# Mutating a minibinder against 5-carboxymethyl-2-hydroxymuconate isomerase

The target is 5-carboxymethyl-2-hydroxymuconate isomerase from Moraxella.

Target sequence: MPHLTLELSKNLKIADEADLLLKLNTALFESGQFAQSKDIKSRVYHATDSLIGLGFDDGEHFVVAHLAIIAGRSDEIKADLVGRVMSVLQSEIGKSYKNVQYAVNLTELSSVYQKAIV

Starting binder: GLLSKRERRQAEVARRVLAAIIAQNPDGTPEELRERFRRADFEGIGEAAADLLIEDAVAYLRERGLPLRDLSAAERDEVIRHLAERYVELLA

The two are predicted to dock like this:
Amino acid sequence: MPHLTLELSKNLKIADEADLLLKLNTALFESGQFAQSKDIKSRVYHATDSLIGLGFDDGEHFVVAHLAIIAGRSDEIKADLVGRVMSVLQSEIGKSYKNVQYAVNLTELSSVYQKAIV
Amino acid sequence: GLLSKRERRQAEVARRVLAAIIAQNPDGTPEELRERFRRADFEGIGEAAADLLIEDAVAYLRERGLPLRDLSAAERDEVIRHLAERYVELLA
């Protein structure tokens, strides 16, 4: 059930995206909130075009992460999950990039959310 | 044998996940621990080998005296090291 989506500004390139996604999934699993590891699904989207503010500076970057989870967890648990995602992103992307704005948003999935394995 | 880059990452993930399961289940029954290990779904060792790892993990923990909350930090580290080494052996 947890869905993690990364949106990267156009000039931000990740050398090993599979490794980044594995580290993010591992950090989420380590929270103890997701009993089934294969429920954690993550993906990266690269913006075809992007802009920060009112100017054109190819040296400025952003990462926006969207974490969607089933409703019902406490604010403390939700903050822990957001913090884990934020920490991995800053640690991994910060190895190669400066001037990055990081944001992690958490949403709760609808009560009519469905998943199936066939 | 020498592990590939991917196998080294998988072994690191396995060690971290095993540590997390142990830390998060101090009162876990053998059945609950077995289910937690199964749901971690460690890649790279095949289903039959994964079942053997899980049963070995449960047996090893039971021999060390459940509940896990009673293990010292050193004992917990030894349990994790043992299970991680078994996982690496199964990757080969």

All structures and binding effects here come from computation, not from experiment.

## Q24N

How does the Q24N candidate bind compared with the reference, the best design so far?

Result: It is predicted to bind more tightly. In the binder's first helix, Q24 hydrogen-bonds to the backbone of target E30, and the shorter N24 keeps that bond. Elsewhere, binder I21 gains contact with target F29, and binder R39 forms a hydrogen bond to target Q36. The shorter amide may let the helix settle closer. This candidate becomes the reference.

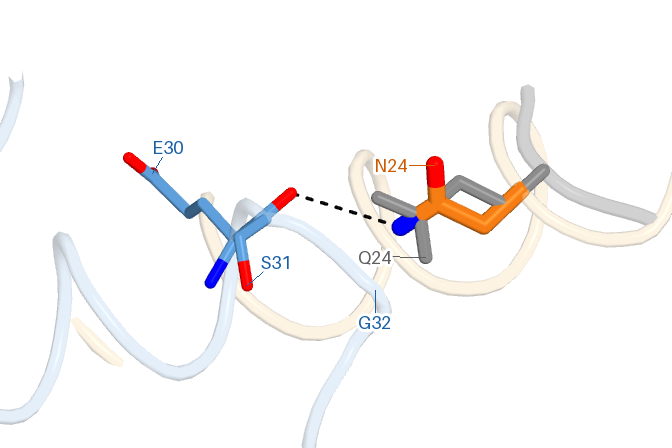
Q24N beside target E30, S31 and G32, with the old side chain gray, the new one orange and target residues blue. In every panel, a dashed line is a polar contact in that particular model; the text follows the consensus of the predictions, so the two can differ.

## R36Y, R39I and D41N

How does predicted affinity change with R36Y, R39I and D41N?

Result: It falls steeply, and the model cannot place the binder reliably. In the reference's second helix, R36 grazes target A35, while R39 lies against target A35 and Q36 and hydrogen-bonds to Q36. Binder D41, in the following loop, forms a salt bridge with target K38. Isoleucine has no polar side-chain group and asparagine no charge, so losing these interactions may explain the fall. All three mutations are discarded.

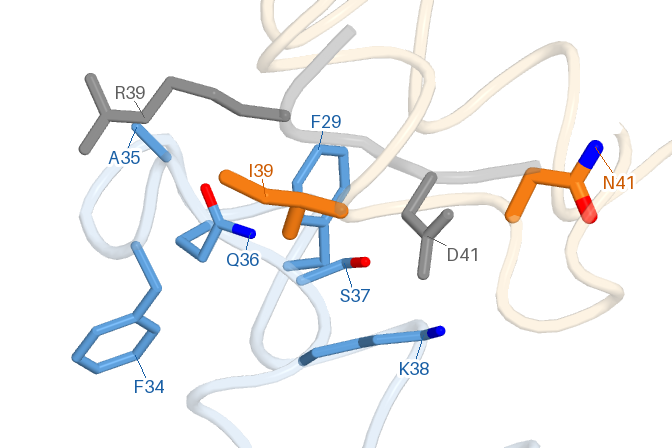
R39I and D41N laid onto the reference pose, near target F29 and F34 through K38.

## A23L, G28A and E43D

Do A23L, G28A and E43D weaken the interaction?

Result: No, the modelled interaction tightens. Binder positions 23, in the first helix, and 28, in a loop, make no lasting target contact before or after. Loop residue E43 only brushes target K38, whereas D43 forms a salt bridge with it. Binder A40 and D41 gain backbone hydrogen bonds around target A35 and S37, while binder R39 loses its hold on Q36 and its backbone pairing with S37.

The shorter acid may meet the lysine better, but its contribution is not isolated. All three mutations enter the reference.

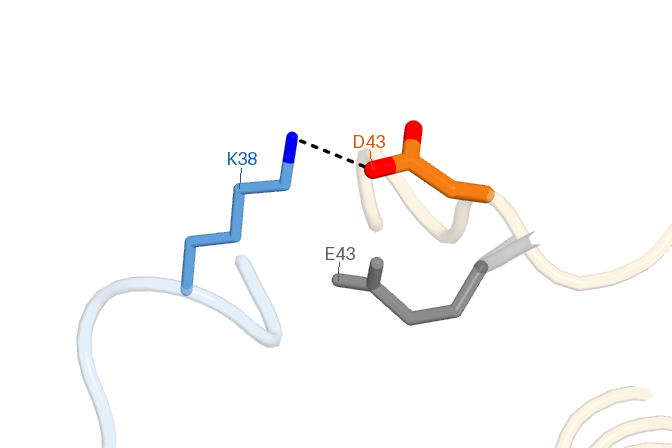
E43D beside target K38.

## V13Y and I21H

What is the predicted binding consequence of V13Y and I21H?

Result: Decline, and a large one. In the reference's first helix, V13 rests against target L22 and I21 against target F29, both hydrophobic pairings. Tyrosine adds considerable bulk, and histidine brings polarity to a nonpolar contact. Either could explain why no dependable binding arrangement emerges. The reference stands.

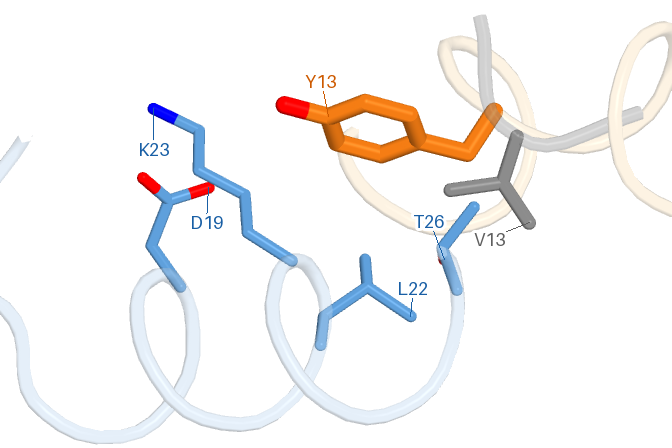
V13Y near target D19, L22, K23 and T26.

## K5R, I21T and D41E

Are K5R, I21T and D41E a help, a hindrance or neither?

Result: A major hindrance to predicted binding, leaving the binder's position uncertain. In the reference, first-helix K5 pairs with target D16, I21 touches target F29, and D41 pairs with target K38. Both charges survive the mutations, but their reach changes, and threonine offers F29 less nonpolar surface. The blame cannot be divided among the three, and none is kept.

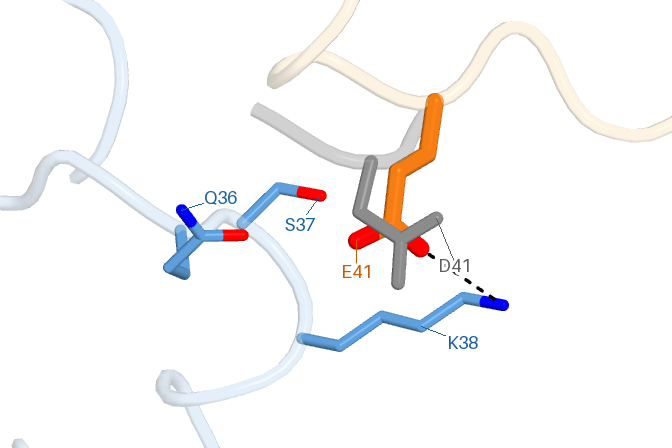
D41E near target Q36, S37 and K38.

## A20H, A40N and D43I

How does the candidate with A20H, A40N and D43I bind compared with the reference?

Result: It is predicted to bind far more weakly, with no trustworthy placement. Binder A20, in the first helix, sits against target E30. Binder A40, in the second, touches target F29 and makes backbone hydrogen bonds with A35 and S37. Larger side chains may crowd these close approaches, while isoleucine cannot replace the salt bridge from binder D43 to target K38. The reference is unchanged.

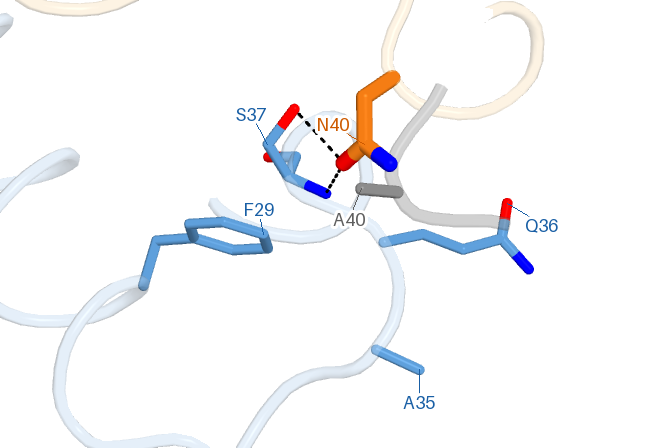
A40N near target F29, A35, Q36 and S37.

## V13A

What happens to predicted affinity with V13A?

Result: It drops sharply, and the modelled complex becomes unreliable. The binder's valine presses against target L22, and alanine probably falls short of that contact. Because this mutation comes alone, it shows that the design depends on more than a methyl group here. V13 stays.

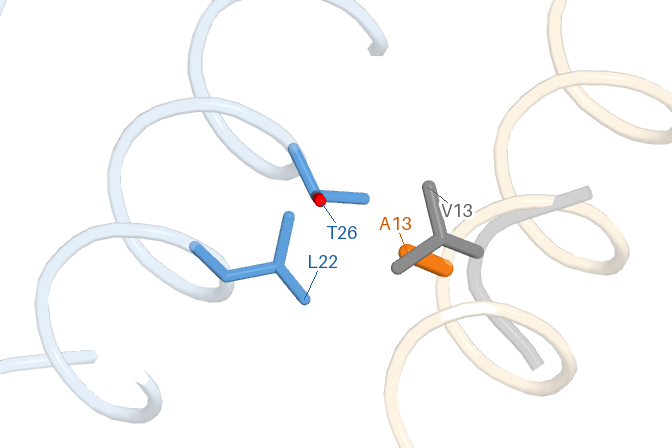
V13A near target L22 and T26.

## K5R and Q10L

Do K5R and Q10L weaken the interaction?

Result: Yes, the predicted interaction weakens greatly, and no clear binding mode remains. Both positions lie in the binder's first helix, where K5 forms a salt bridge with target D16 and Q10 skims target L22. Arginine keeps the charge and leucine might seem a good partner for L22, so the contacts do not explain this outcome. Neither mutation is retained.

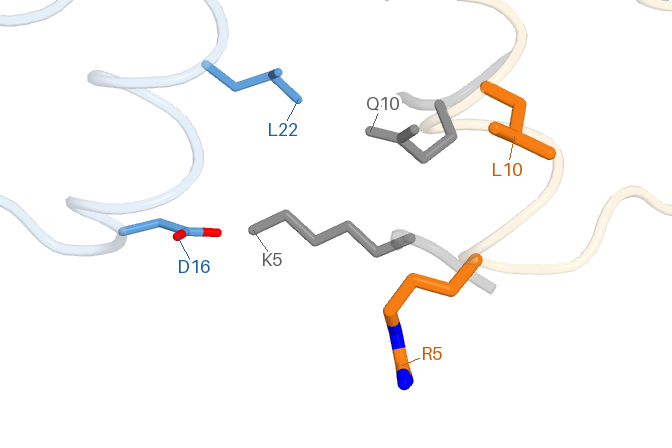
K5R and Q10L laid onto the reference pose, near target D16 and L22.

## A20N, D41N and F42L

What verdict describes the predicted effect of A20N, D41N and F42L on binding?

Result: Decline, by a wide margin, with the binder's placement in doubt. A20N enlarges a small residue lying against target E30, and D41N removes the charge that pairs with target K38. F42L replaces a loop ring that only lightly meets target S37. Crowding and the lost charge are plausible causes, though neither is tested alone. The candidate is set aside.

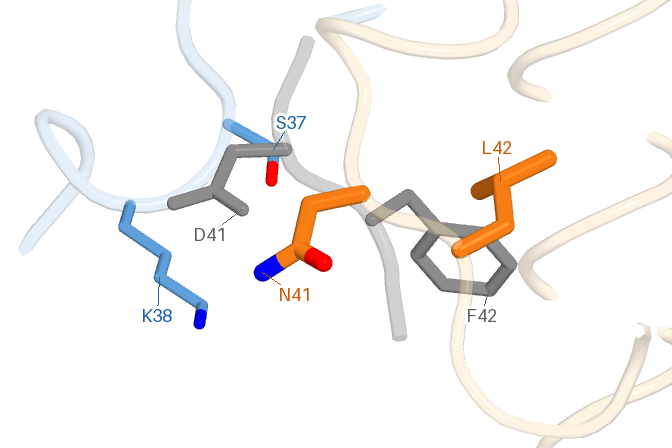
D41N and F42L laid onto the reference pose, near target S37 and K38.

## K5E and V13F

What is the verdict on K5E and V13F: help, hindrance or neither?

Result: A severe hindrance in the prediction, which finds no convincing fit. K5E turns the binder's partner for target D16 into a like charge, and V13F puts a large ring where valine meets target L22. Smaller and larger replacements for V13 have now both fared poorly, suggesting a narrow size preference, although the larger ones come with other mutations. The reference holds.

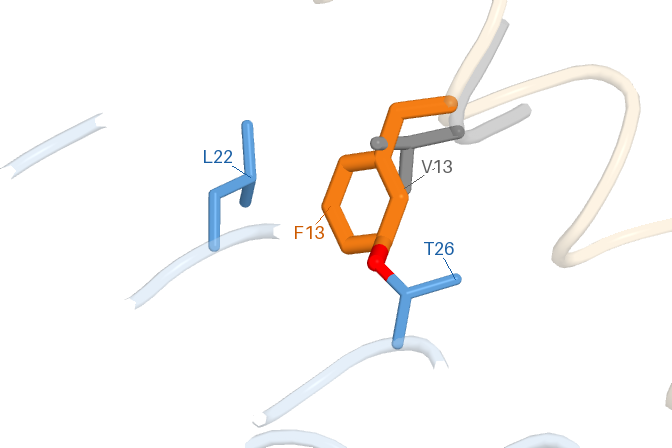
V13F near target L22 and T26.

## K5R and V17R

How does binding with K5R and V17R compare with that of the reference?

Result: It is expected to be much weaker, and the binder cannot be positioned with any certainty. Binder V17, in the first helix, lies against target F29, where a long, charged arginine is probably hard to accommodate. K5R again alters the partner of target D16. It appears only in poorly performing combinations, so its own effect is unknown. Both mutations are dropped.

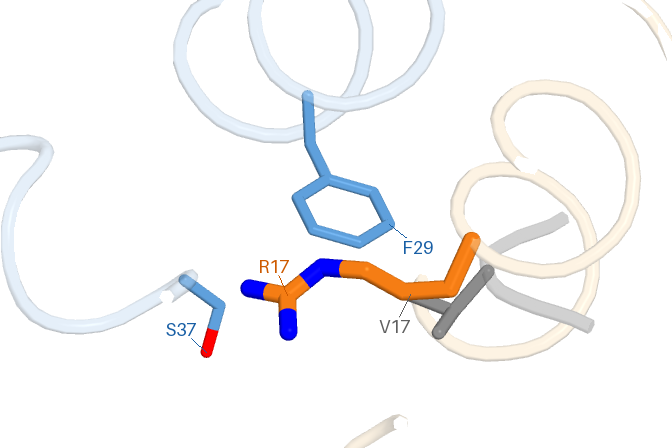
V17R laid onto the reference pose, near target F29 and S37.

## A40G

How does A40G change predicted affinity?

Result: It falls a long way, and the model no longer settles on a credible complex. Glycine could still make the backbone hydrogen bonds that binder A40 forms with target A35 and S37. However, it lacks the methyl group that touches target F29, and its flexibility may loosen the helix that presents those bonds. A40 stays.

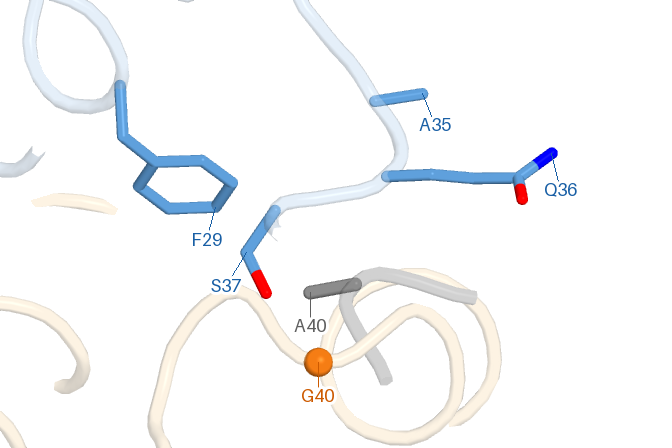
A40G laid onto the reference pose, near target F29, A35, Q36 and S37.

## V17A and F37Y

Do V17A and F37Y weaken the interaction?

Result: No, the predicted interaction tightens greatly. Binder A17 still touches target F29, as valine did, while position 37 in the second helix makes no persistent target contact with either ring. Along the first helix, V13 gains contact with target T26, and R16 no longer lies against T26 or E30. Binder R9 loses its salt bridge to target D16 and comes up against target K23, despite their like charges.

The smaller residue at 17 may let the helix seat better, consistent with the poor showing of arginine there. Tyrosine could also contribute from within the binder, so neither mutation earns sole credit. Both join the reference.

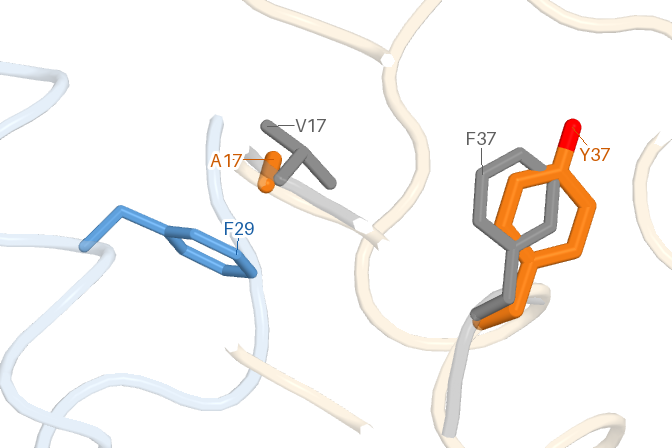
V17A and F37Y, with target F29.

## N24D

What does N24D do to predicted binding?

Result: Decline, and a steep one, with no reliable bound arrangement. Binder N24 hydrogen-bonds to the backbone of target E30, as glutamine did before it. Aspartate has nearly the same shape, but it cannot donate a hydrogen bond and brings negative charge near an acidic residue. The amide's donor group therefore seems important. N24 is kept.

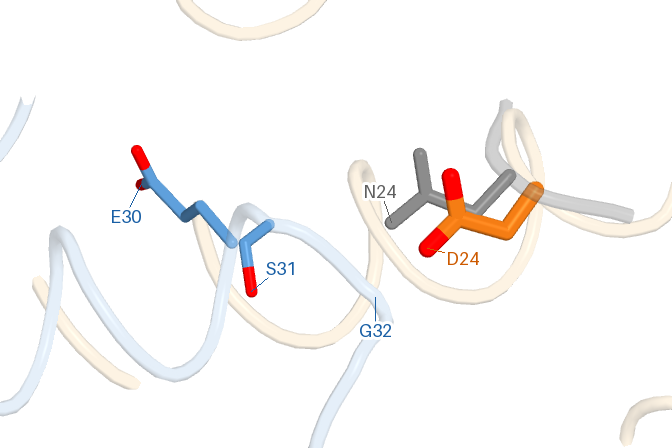
N24D near target E30, S31 and G32.

## A40Q

Is A40Q a help, a hindrance or neither?

Result: A large hindrance to predicted binding, although the binder still finds a defined position. Q40 touches target F29 and hydrogen-bonds to A35 and S37, but through its side chain, replacing alanine's backbone bonds. Despite some new contacts elsewhere, binder N24 loses its bond to target E30, V13 leaves target T26, and R39 leaves target A35.

The longer side chain probably pushes the binder out of its close fit. Together with the glycine and asparagine candidates, this suggests that alanine is the size that suits. A40 remains.

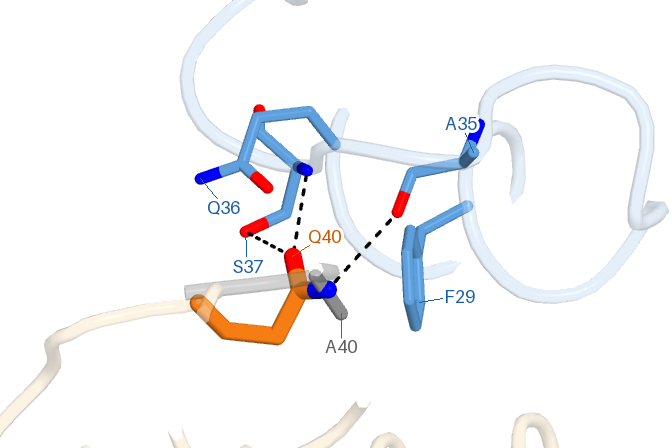
A40Q near target F29, A35, Q36 and S37.

## R6Q and D41E

How does the candidate with R6Q and D41E bind compared with the reference?

Result: It is predicted to bind far more weakly. In the binder's first helix, R6 has only a glancing contact with target A18, and Q6 has none that lasts. Binder E41 keeps its backbone bond to target S37 and still touches K38, but the salt bridge disappears. Binder A40 also loses its backbone bond to target A35, and R9 leaves target K23.

Glutamate's extra length may misplace the charge, though R6Q could share the blame. Neither is adopted.

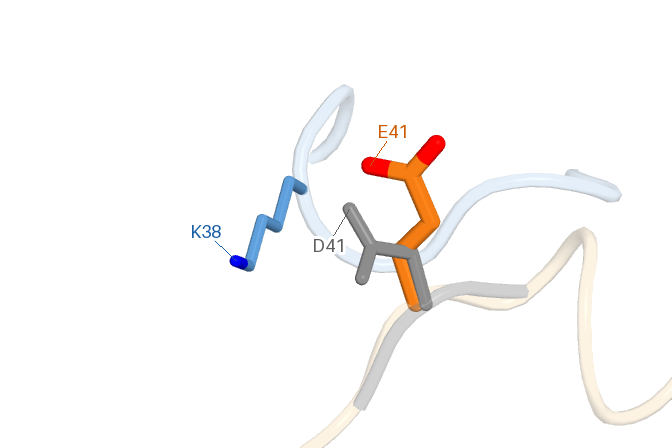
D41E beside target K38.

## The best design and what the target favors

The best design carries A17 and Y37 from V17A and F37Y, along with the earlier A23L, Q24N, G28A and E43D. It is predicted to bind far better than the start, with a confidently modelled interface.

Final binder: GLLSKRERRQAEVARRALAAIILNNPDATPEELRERYRRADFDGIGEAAADLLIEDAVAYLRERGLPLRDLSAAERDEVIRHLAERYVELLA

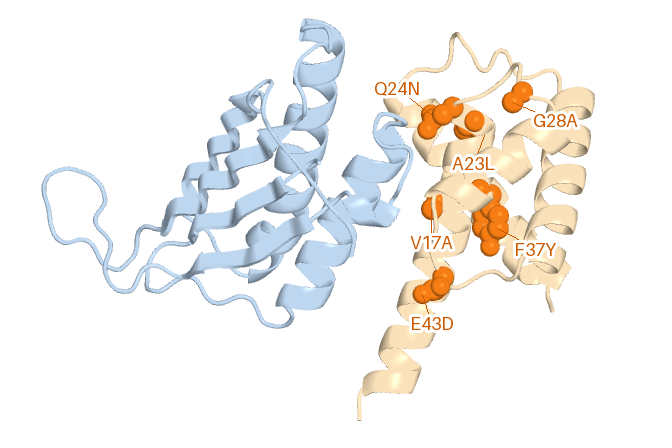
The final complex, with the target pale blue, the binder pale orange and side chains that differ from the start as orange spheres.

The predictions favor a close, nonpolar fit around target F29, supplied by binder A17, I21, A40 and F42, with V13 covering target L22 and T26. Valine at 13 and alanine at 40 have the clearest support, since shrinking either costs heavily and enlarging 40 does too. Small residues also appear to suit 17 and 20, on evidence from combined mutations.

Around this patch, the predictions favor well-placed polar groups. These include an amide at binder 24, preferably asparagine, for the backbone of target E30, and backbone bonds from binder 40 and 41 to the target's A35–S37 stretch. Aspartate at 41 pairs with target K38, and aspartate at 43 belongs to an improved candidate. Binder R9 and R16 supply positive partners for target D19 and E30.

The modelled results argue against bulky residues at 13, 17, 20 and 40, polar replacements at 21, an acid at 24, and neutralizing or lengthening D41.